# Reading a Minibinder Interface on FabZ from *Buchnera aphidicola*

## The surface under the binder

The target is the 3-hydroxyacyl-ACP dehydratase FabZ from *Buchnera aphidicola*, an enzyme of bacterial fatty acid synthesis. The binder is a minibinder of 83 residues. Nothing here has been measured in a laboratory: the structures and the effects on binding are all computed.

Target sequence: MYENNIFDLDFIFNALHHRYPFLLVDRIIKFEKDNFIISIKNVTINEYYFQGHFPIKKIVPGILLIESIAQTAGIFLFQNNISQKCAKKYYLSSIHKAQFKKPVIPGDQMIIKVILDQFFKNFYKFNALIKVDNNIVCKSIITCTNF

Starting binder sequence: SPMTLEEMKARLRGAAGGPQEEKVEAVREVLRSLREQLESLSDDDDDLDSAPRVIARRASSVMTELFGDDPEIEALVLDYLAS

The predicted pose of the binder on its target:
């Protein structure tokens, strides 16, 4: 069930250890247990990686799109498994597919959808996509696990 | 040939009380069917509840419930998930 009270930065800070400059999720806008999560990352001209990628043409590195997907998956798993007795930390264990369909640039708002496809015990396989202005800019399949 | 969710459940539960070879074979059969169904999905990015995805999640739950403590099944499923 989607709950509108799961948006604030404090929730994200509790769900992830990542911080500036490597926290790449701004807001959670929808969560459905055992199904999916939707997050937002606003891309500004002030992102530190634009100093080097690229001095002439500011484009978000494709690997950081994947990182934003992985952080969103980590938040999903934190919230999905919150009722368990011990908190678990999740990490990206593999990337099976990554397609970069359109550049992401300053001023874009990434809508990040991460869908749980399959799992076994503590291994979770996700199908994910990123949209900007309702156009797909990235698609990926990843696996996350814990210690 | 794709299995229905009910066929998958019956196959997995039927094997759970039997010899290890039957457990492994049942899991391989279900995983093969899940791969076929998931690979057939068109890339309509708004279909969060497509039947193959729902089937895959529910079958995942049953396999974890029945075989989560089985090291051979774990290795088999992890190899599948990694592929």
């Amino acid at each position: 069930m989607y709950e509108n009270n799961i948006f604030d930065l404090d929730f994200i800070f509790n769900a992830l250890h990542h911080r500036y400059p490597f926290l790449l999720v701004d807001r959670i806008i929808k969560f459905e247990k055992d199904n999916f999560i939707i997050s937002i990352k606003n891309v500004t001209i002030n992102e530190y990686y634009f100093q080097g990628h690229f001095p002439i043409k500011k484009i978000v590195p494709g690997i950081l799109l994947i990182e934003s997907i992985a952080q969103t998956a980590g938040i999903f798993l934190f919230q999905n498994n919150i009722s368990q007795k011990c908190a678990k930390k999740y990490y990206l264990s593999s990337i099976h597919k990554a397609q970069f369909k359109k550049p992401v640039i300053p001023g874009d708002q990434m809508i990040i959808k991460v869908i749980l496809d399959q799992f076994f015990k503590n291994f979770y396989k996700f199908n994910a996509l990123i949209k900007v202005d309702n156009n797909i800019v990235c698609k990926s399949i990843i696996t996350c696990t814990n210690f | 040939s794709p299995m229905t969710l009910e066929e998958m459940k019956a196959r997995l539960r039927g094997a759970a009380g039997g010899p290890q070879e039957e457990k492994v074979e049942a899991v391989r059969e279900v995983l093969r069917s899940l791969r076929e169904q998931l690979e057939s999905l068109s890339d309509d990015d708004d279909d969060l509840d497509s039947a193959p995805r729902v089937i895959a999640r529910r079958a995942s739950s049953v396999m974890t419930e029945l075989f989560g403590d089985d090291p051979e099944i774990e290795a088999l499923v992890l190899d599948y998930l990694a592929s």

The binder covers a patch of the target built mostly from strands. Its middle is greasy, with Phe119, Phe120 and Phe123 on one side and Phe36, Ile115 and Leu116 on another. Around this lies a great deal of positive charge: Lys97, Lys101, Lys113, Lys121, Lys125, Lys131 and Lys139. Glu32, Asp34 and Asp117 are the acidic exceptions.

The starting binder meets this patch with three segments. An acidic loop, running from Asp43 to Asp49, approaches the lysines, and Asp46 forms salt bridges with the target's Lys113 and Lys131. Helix 3 follows. Its Arg53 pairs with the target's Asp117, its Arg57 hydrogen-bonds to Asn35 and to the backbone of Asp34 and Leu116, and its Met63 rests against Phe120. Helix 4 then brings Glu74, Val77, Leu78, Tyr80 and Leu81 to the phenylalanines and to Lys121, Gln118 and Lys125.

Below, "the parent" is always the best design so far. Each mutant is compared with it, and edits are carried forward only when the mutant replaces it.

## The chain end and the acidic loop

The first mutant changes one residue at the binder's C-terminal end, Ser83 to Thr. Its predicted affinity is about the same as the parent's, so the parent stays. In the parent, the backbone of Ser83 hydrogen-bonds to the target's Lys125. Thr83 loses that bond and only grazes His96 and Lys125, while Ile73, elsewhere on the binder, lets go of Phe120. Serine and threonine are both small and polar, which may be why so little changes.

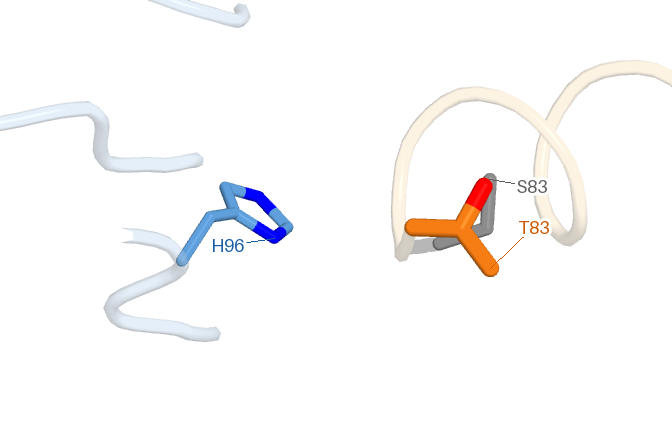
Ser83 to Thr near the target's His96, with the old side chain in gray, the new one in orange and the target in blue. The close-ups each come from a single predicted structure, whose polar contacts are dashed; the description keeps to bonds found in a majority of the models.

The next mutant carries Asp45 to Ser, in the middle of the acidic loop. By the score it is neither superior nor inferior to the parent, which is kept. Asp45 has no lasting contact with the target, and Ser45 makes only a glancing one with Leu129. A negative charge is lost here, but it was not paired with any lysine, so its loss plausibly costs little.

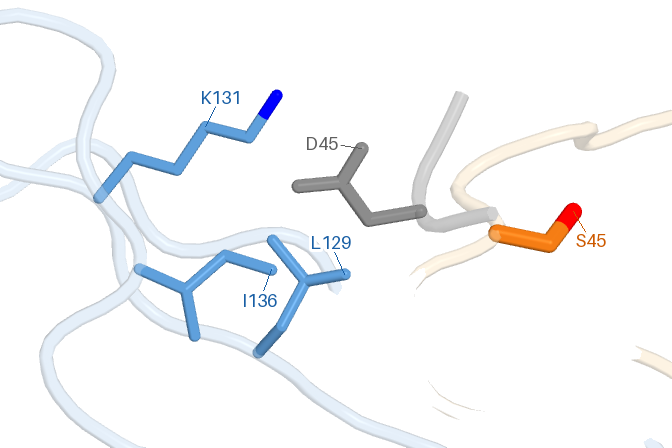
Asp45 to Ser in the binder's loop, with the target's Leu129, Lys131 and Ile136.

## Helix 4 against the phenylalanines

Three edits come together in the next mutant: Gly68 to Gln, Val77 to Leu and Leu81 to Gln. Computed binding goes down by a large margin, and the parent stays. In the parent, the backbone of Gly68 hydrogen-bonds to Lys121, Val77 lies against Phe120, and Leu81 covers Gln118 and Lys125 while its backbone bonds to His96 and Lys125. The mutant's placement on the target is too uncertain for its new contacts to be read. The loss therefore belongs to the trio, and no single edit can be blamed.

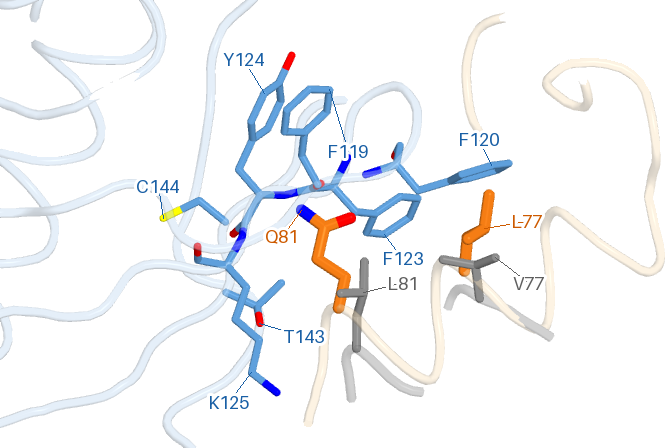
Leu81 to Gln and Val77 to Leu, with the mutant laid onto the parent's pose, near the target's Phe119, Phe120, Phe123 and Lys125.

Next comes a single edit on the same helix, Glu74 to Phe. The mutant is predicted to bind more weakly, and the edit is dropped. Glu74 touches Phe120 and Lys121 and forms a salt bridge with that lysine. Phe74 still touches both residues and reaches Phe123 as well, so it gains greasy contact but gives up the charge pair. The likely reason for the loss is that an uncharged ring cannot replace a negative charge beside Lys121.

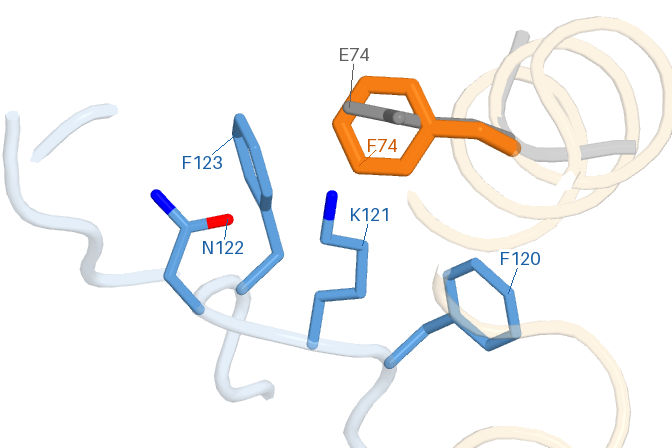
Glu74 to Phe beside the target's Phe120, Lys121 and Phe123.

## Position 49 and the face of helix 3

The edit Asp49 to Asn sits at the end of the acidic loop. Predicted affinity neither rises nor falls noticeably, and the parent remains. Asp49 hydrogen-bonds to the target's Asn35 but lies close to Glu32, which carries the same negative charge. Asn49 keeps the bond and removes the clash of charges. That ought to help, yet the score does not register it, so the repulsion was probably mild.

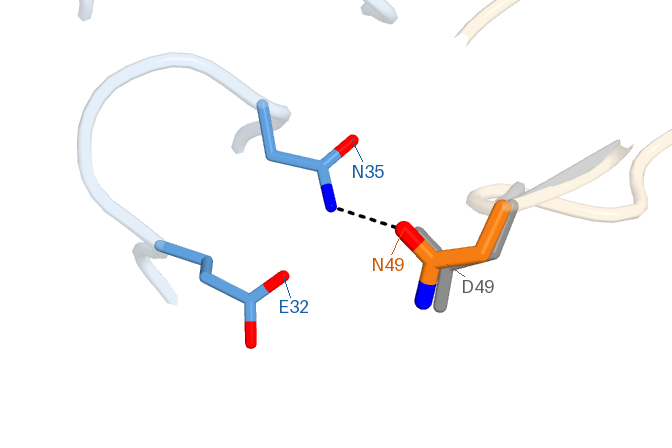
Asp49 to Asn near the target's Glu32 and Asn35.

The following mutant makes three edits along helix 3: Ser61 to Leu, Met63 to His and Phe67 to Val. The modelled interaction gets much weaker, and all three are discarded. In the parent, Met63 rests on Phe120, while Ser61 and Phe67 make only light contact with Phe119 and Phe120 respectively. The model does not settle on a dependable placement for this mutant, so the contacts cannot explain the result. Swapping greasy Met63 for the more polar histidine is one possible cause among three.

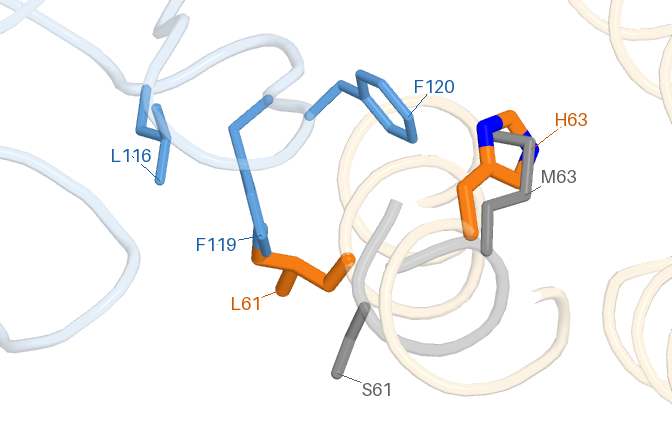
Ser61 to Leu and Met63 to His on helix 3, facing the target's Leu116, Phe119 and Phe120.

## Position 81 near the end of helix 4

Leu81 to Ser is tried by itself. By the score this mutant is inferior to the parent, which stays in place. Ser81 keeps both backbone hydrogen bonds, to His96 and Lys125. Its side chain, however, no longer covers Gln118 and Lys125 and touches Phe123 instead. Other contacts shift too: Asp49 loses its bond to Asn35, and Thr64 moves off Lys121. Because the backbone bonds survive, the shortfall plausibly comes from the side chain, which is now smaller and more polar.

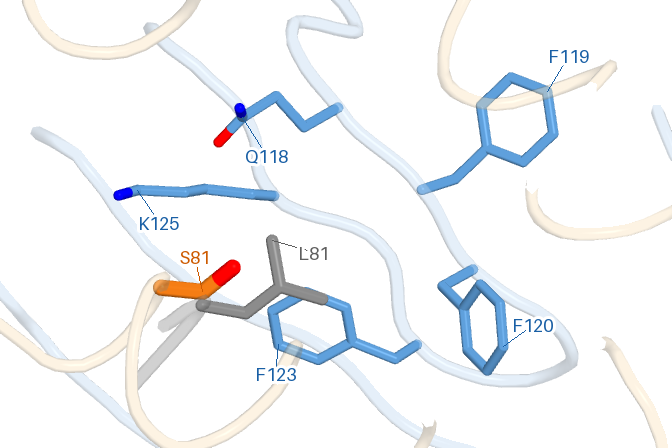
Leu81 to Ser among the target's Gln118, Phe123 and Lys125.

## From the acidic loop into helix 3

This mutant combines Asp49 to Tyr, Ser61 to Ala and Thr64 to Val. It is predicted to bind more tightly than the parent, and it becomes the new parent with all three edits. Tyr49 hydrogen-bonds to Glu32 and lies against it, where Asp49 had faced it with like charge. Thr64 used its side chain to bond to the backbone of Lys121; Val64 gives that up and settles against Phe119 and Phe120. Ala61, like Ser61, only brushes Phe119. Greasy valine suits the two phenylalanines, which may contribute, but the edits arrive together and the gain cannot be divided among them.

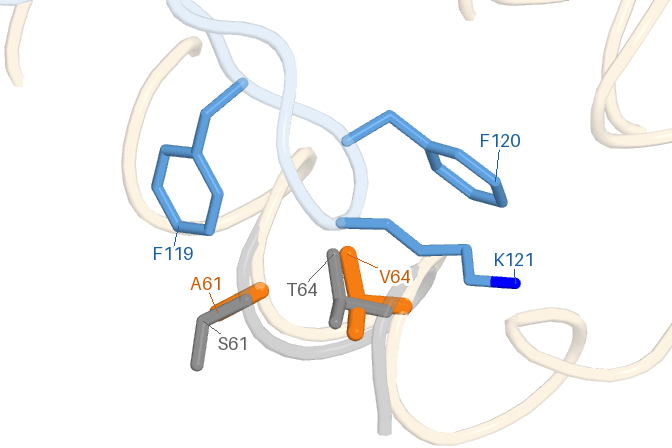
Thr64 to Val and Ser61 to Ala on helix 3, near the target's Phe119, Phe120 and Lys121.

Next, Leu48 to Pro is placed in the loop just before Tyr49. Computed binding goes up by a large margin, and Pro48 is carried forward in a new parent. Leu48 touches Phe36 and Ile115; Pro48 keeps both and adds Lys113. The neighbouring aspartates also engage more fully, with Asp44 forming a salt bridge to Lys139 and the backbone of Asp46 hydrogen-bonding to Lys113. Since this is a single edit, the predicted gain is its own. The added pairing of negative and positive charge is a reasonable explanation.

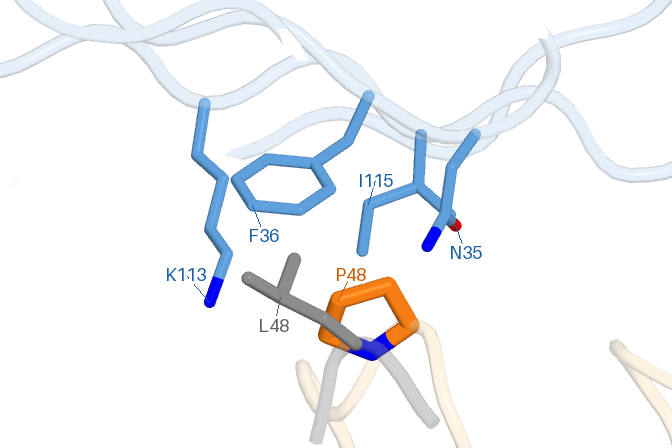
Leu48 to Pro in the loop, near the target's Asn35, Phe36, Lys113 and Ile115.

## The end of helix 3 and the turn after it

Phe67 to Gln sits near the end of helix 3. The mutant falls far below the parent in predicted affinity, and Phe67 is restored. The contacts explain this only in part. Phe67 merely skims Phe120, whereas Gln67 touches it more firmly. At the same time, Met63 loses its hold on Phe120 and Asp44 loses its salt bridge with Lys139. One cautious inference is that a polar side chain fits poorly where a greasy aromatic one had been.

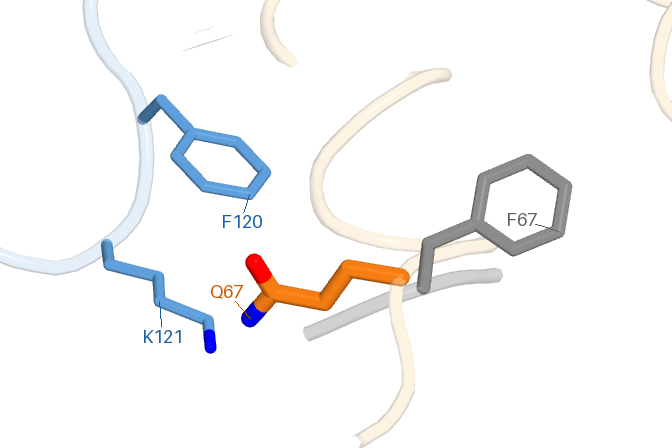
Phe67 to Gln near the target's Phe120 and Lys121.

One residue further on, the edit is Gly68 to Glu. The modelled interaction is essentially unchanged, and the parent keeps glycine. The backbone hydrogen bond to Lys121 survives, and the new side chain lies against the same lysine, as Glu74 now does too. Opposite charges suit each other here, but no new salt bridge forms, which may be why the score hardly moves.

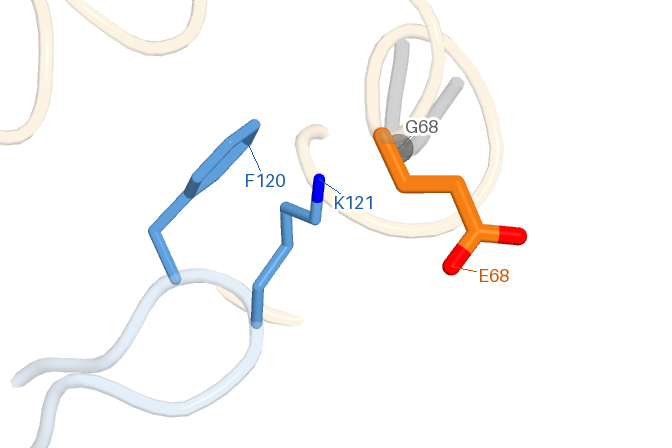
Gly68 to Glu in the turn, near the target's Phe120 and Lys121.

## Position 49 again, and the helices around it

Tyr49 to Phe removes a single hydroxyl group. The mutant comes out level with the parent by the score, so Tyr49 stays. The hydrogen bond to Glu32 disappears, but Phe49 gains contact with Asn35 and Phe36, and Asp43 forms a salt bridge with Lys139. The greasy contact probably makes up for the lost polar one.

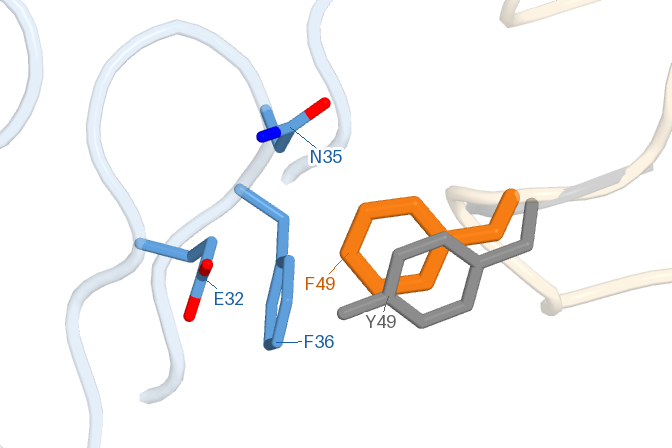
Tyr49 to Phe near the target's Glu32, Asn35 and Phe36.

Now three separated positions change at once: Ala61 to Asn, Val77 to Ile and Ser83 to Gly. This mutant is predicted to bind more weakly, and the parent is retained. Asn61 makes fuller contact with Phe119 than Ala61 did, and Ile77 stays on Phe120 just as Val77 does. At the chain end, the backbone of Ser83 had bonded to His96 and Lys125, while Gly83 only grazes them. Those lost bonds may matter, but the contacts do not show which edit is responsible.

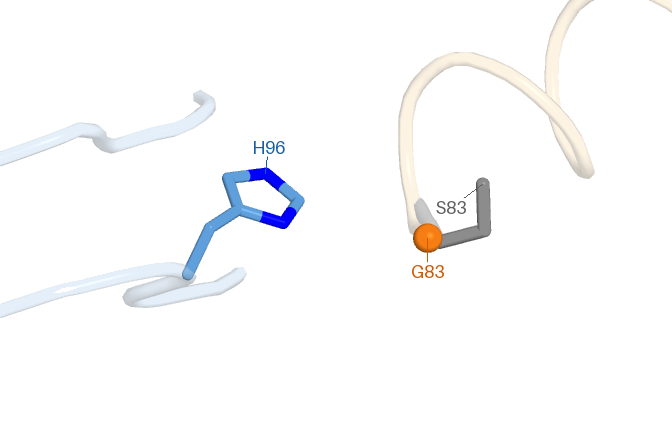
Ser83 to Gly at the binder's chain end, near the target's His96.

Another triple follows: Asp46 to Pro in the loop, with Ser60 to Met and Met63 to Leu on helix 3. Computed binding drops sharply, and none of the three is kept. Pro46 retains the backbone hydrogen bond to Lys113 but cannot form Asp46's salt bridge with Lys131. Met60 touches Phe119 and Phe120 but loses the bond that Ser60's side chain makes to the backbone of Phe119. Leu63 keeps Met63's place on Phe120. Arg57 also loses its bond to the backbone of Asp34. Fewer polar and charged contacts would fit a weaker prediction, though the share of each edit is unknown.

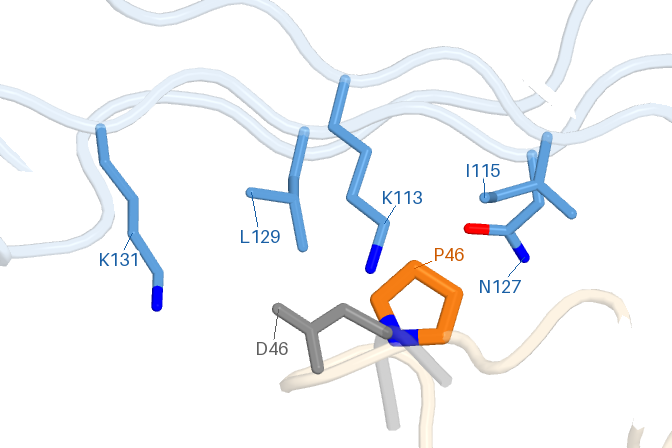
Asp46 to Pro in the loop, near the target's Lys113, Ile115, Leu129 and Lys131.

The edit Asp70 to Asn lies in the loop between helices 3 and 4. Predicted affinity stays where it was, and so does the parent. Neither Asp70 nor Asn70 has a lasting contact with the target, so there is little at the interface for this loss of charge to disturb.

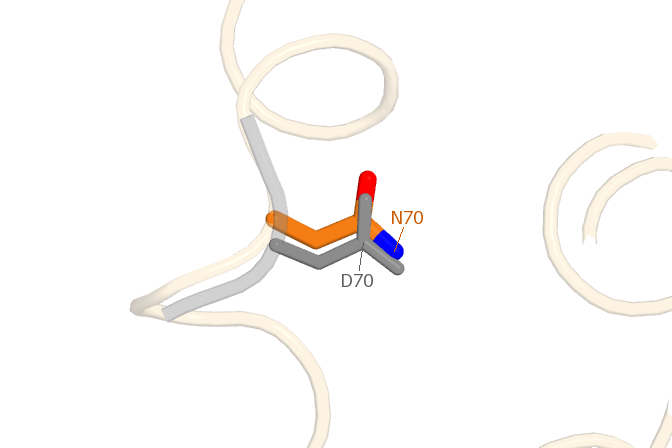
Asp70 to Asn in the loop between helices 3 and 4, with no target residue close enough to be drawn.

## The tail of helix 4

Position 81 returns with Leu81 to Phe. The mutant matches the parent without surpassing it, and leucine stays. Phe81 keeps the backbone bonds to His96 and Lys125 and the contacts with Gln118, Phe119 and Lys125, then adds Phe123. Asp43 also forms a salt bridge with Lys139. Both side chains are large and greasy, which fits the similar result.

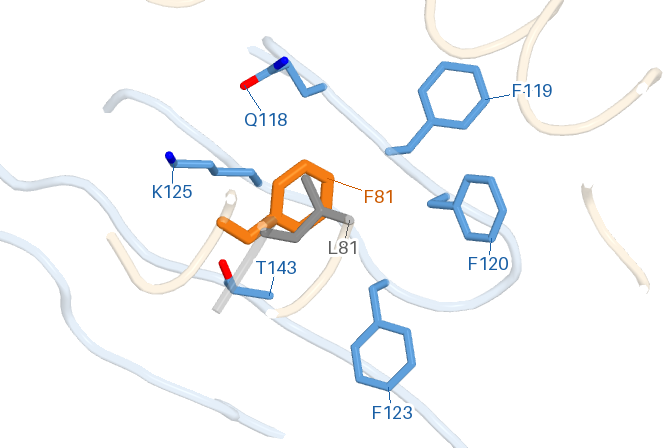
Leu81 to Phe among the target's Gln118, Phe119, Phe123 and Lys125.

The next mutant joins Asp46 to Asn with Leu81 to Met and Ala82 to Phe. No clear difference in computed binding appears, and the parent is unchanged. Asn46 keeps the backbone bond to Lys113 but loses the salt bridge with Lys131. Met81 touches Phe119 and Phe123, and its backbone keeps only the bond to Lys125. Phe82 spreads over Ser93, Ser94, Phe123 and Thr143, where Ala82 merely brushed His96. The larger greasy contact may offset the lost charge pair, but the mutant tests only the sum.

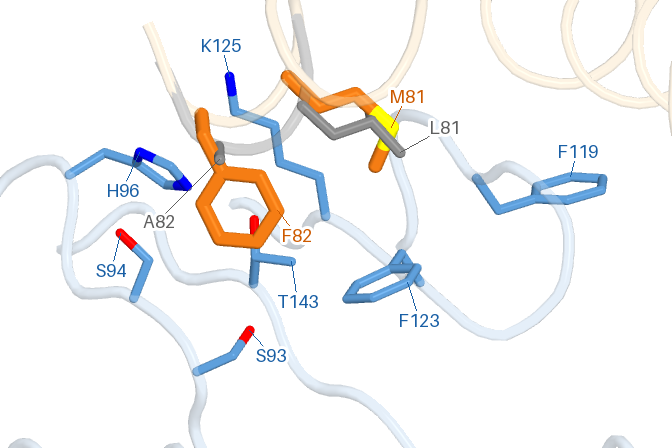
Leu81 to Met and Ala82 to Phe, near the target's Ser93, Ser94, Phe123 and Thr143.

A further combination is Ala61 to Val, Leu81 to Tyr and Ala82 to Ser. It too scores about level with the parent, and its edits are set aside. Val61 makes fuller contact with Phe119. Tyr81 touches Gln118, Phe119, Phe123 and Lys125, and its side chain bonds to the backbone of Phe119, but the backbone bonds to His96 and Lys125 are gone. Ser82 stays at the edge, near Ser94 and His96. New contacts and lost ones plausibly balance.

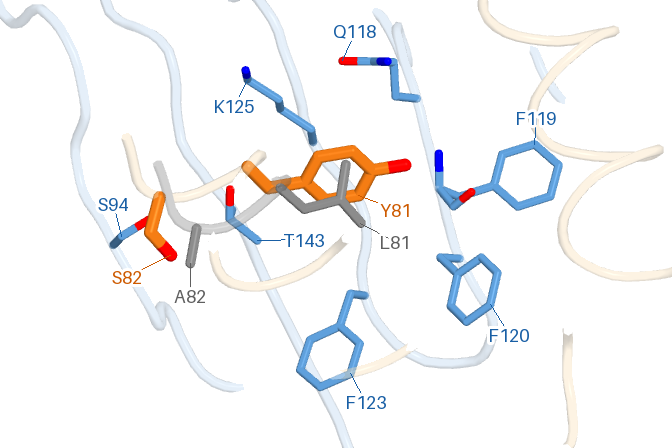
Leu81 to Tyr and Ala82 to Ser, near the target's Ser94, Phe119, Phe123 and Lys125.

## The best design, and what this surface asks for

The overall best is the parent that gained Pro48. It differs from the starting design by four edits, Leu48 to Pro, Asp49 to Tyr, Ser61 to Ala and Thr64 to Val, and its predicted affinity is far higher.

Final binder sequence: SPMTLEEMKARLRGAAGGPQEEKVEAVREVLRSLREQLESLSDDDDDPYSAPRVIARRASAVMVELFGDDPEIEALVLDYLAS

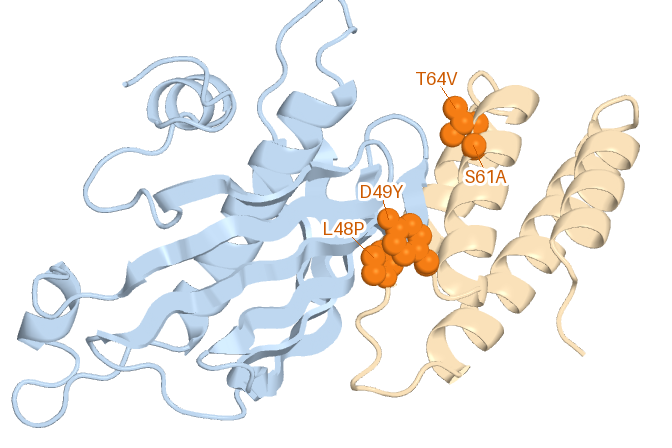
The whole final complex, with the target in pale blue, the binder in pale orange and the side chains that differ from the start as orange spheres.

The predictions favor a binder that matches the patch's two characters, greasy in the middle and positive around it. In the loop, proline at position 48 has the clearest support, since it was tested alone and sits on Phe36, Lys113 and Ile115. Acidic residues at 43, 44 and 46 suit the surrounding lysines, though Asp46 is not proven essential: asparagine there was tolerated alongside two other edits. Position 49 accepts tyrosine or phenylalanine equally well, so the hydroxyl seems dispensable.

On helix 3, Arg53 and Arg57 answer Asp117, Asn35 and nearby backbone, although neither was varied. Valine at 64 belongs to a group that improved the prediction. Position 67 favors phenylalanine over glutamine. Ser60 and Met63 are best left alone, with some doubt, because they changed only in groups that lost.

On helix 4, position 74 wants a negative charge for Lys121, and extra greasy contact does not replace it. Position 81 wants a sizeable side chain: phenylalanine alone, and methionine or tyrosine in combination, matched leucine, while serine did worse. Positions 45 and 70 tolerate the changes tried and seem to matter little.

What to avoid, then, is trading away a charge that faces a lysine, or shrinking a greasy side chain that covers the phenylalanines. A new contact is also no guarantee of a better prediction, as Phe74 and Gln67 both show.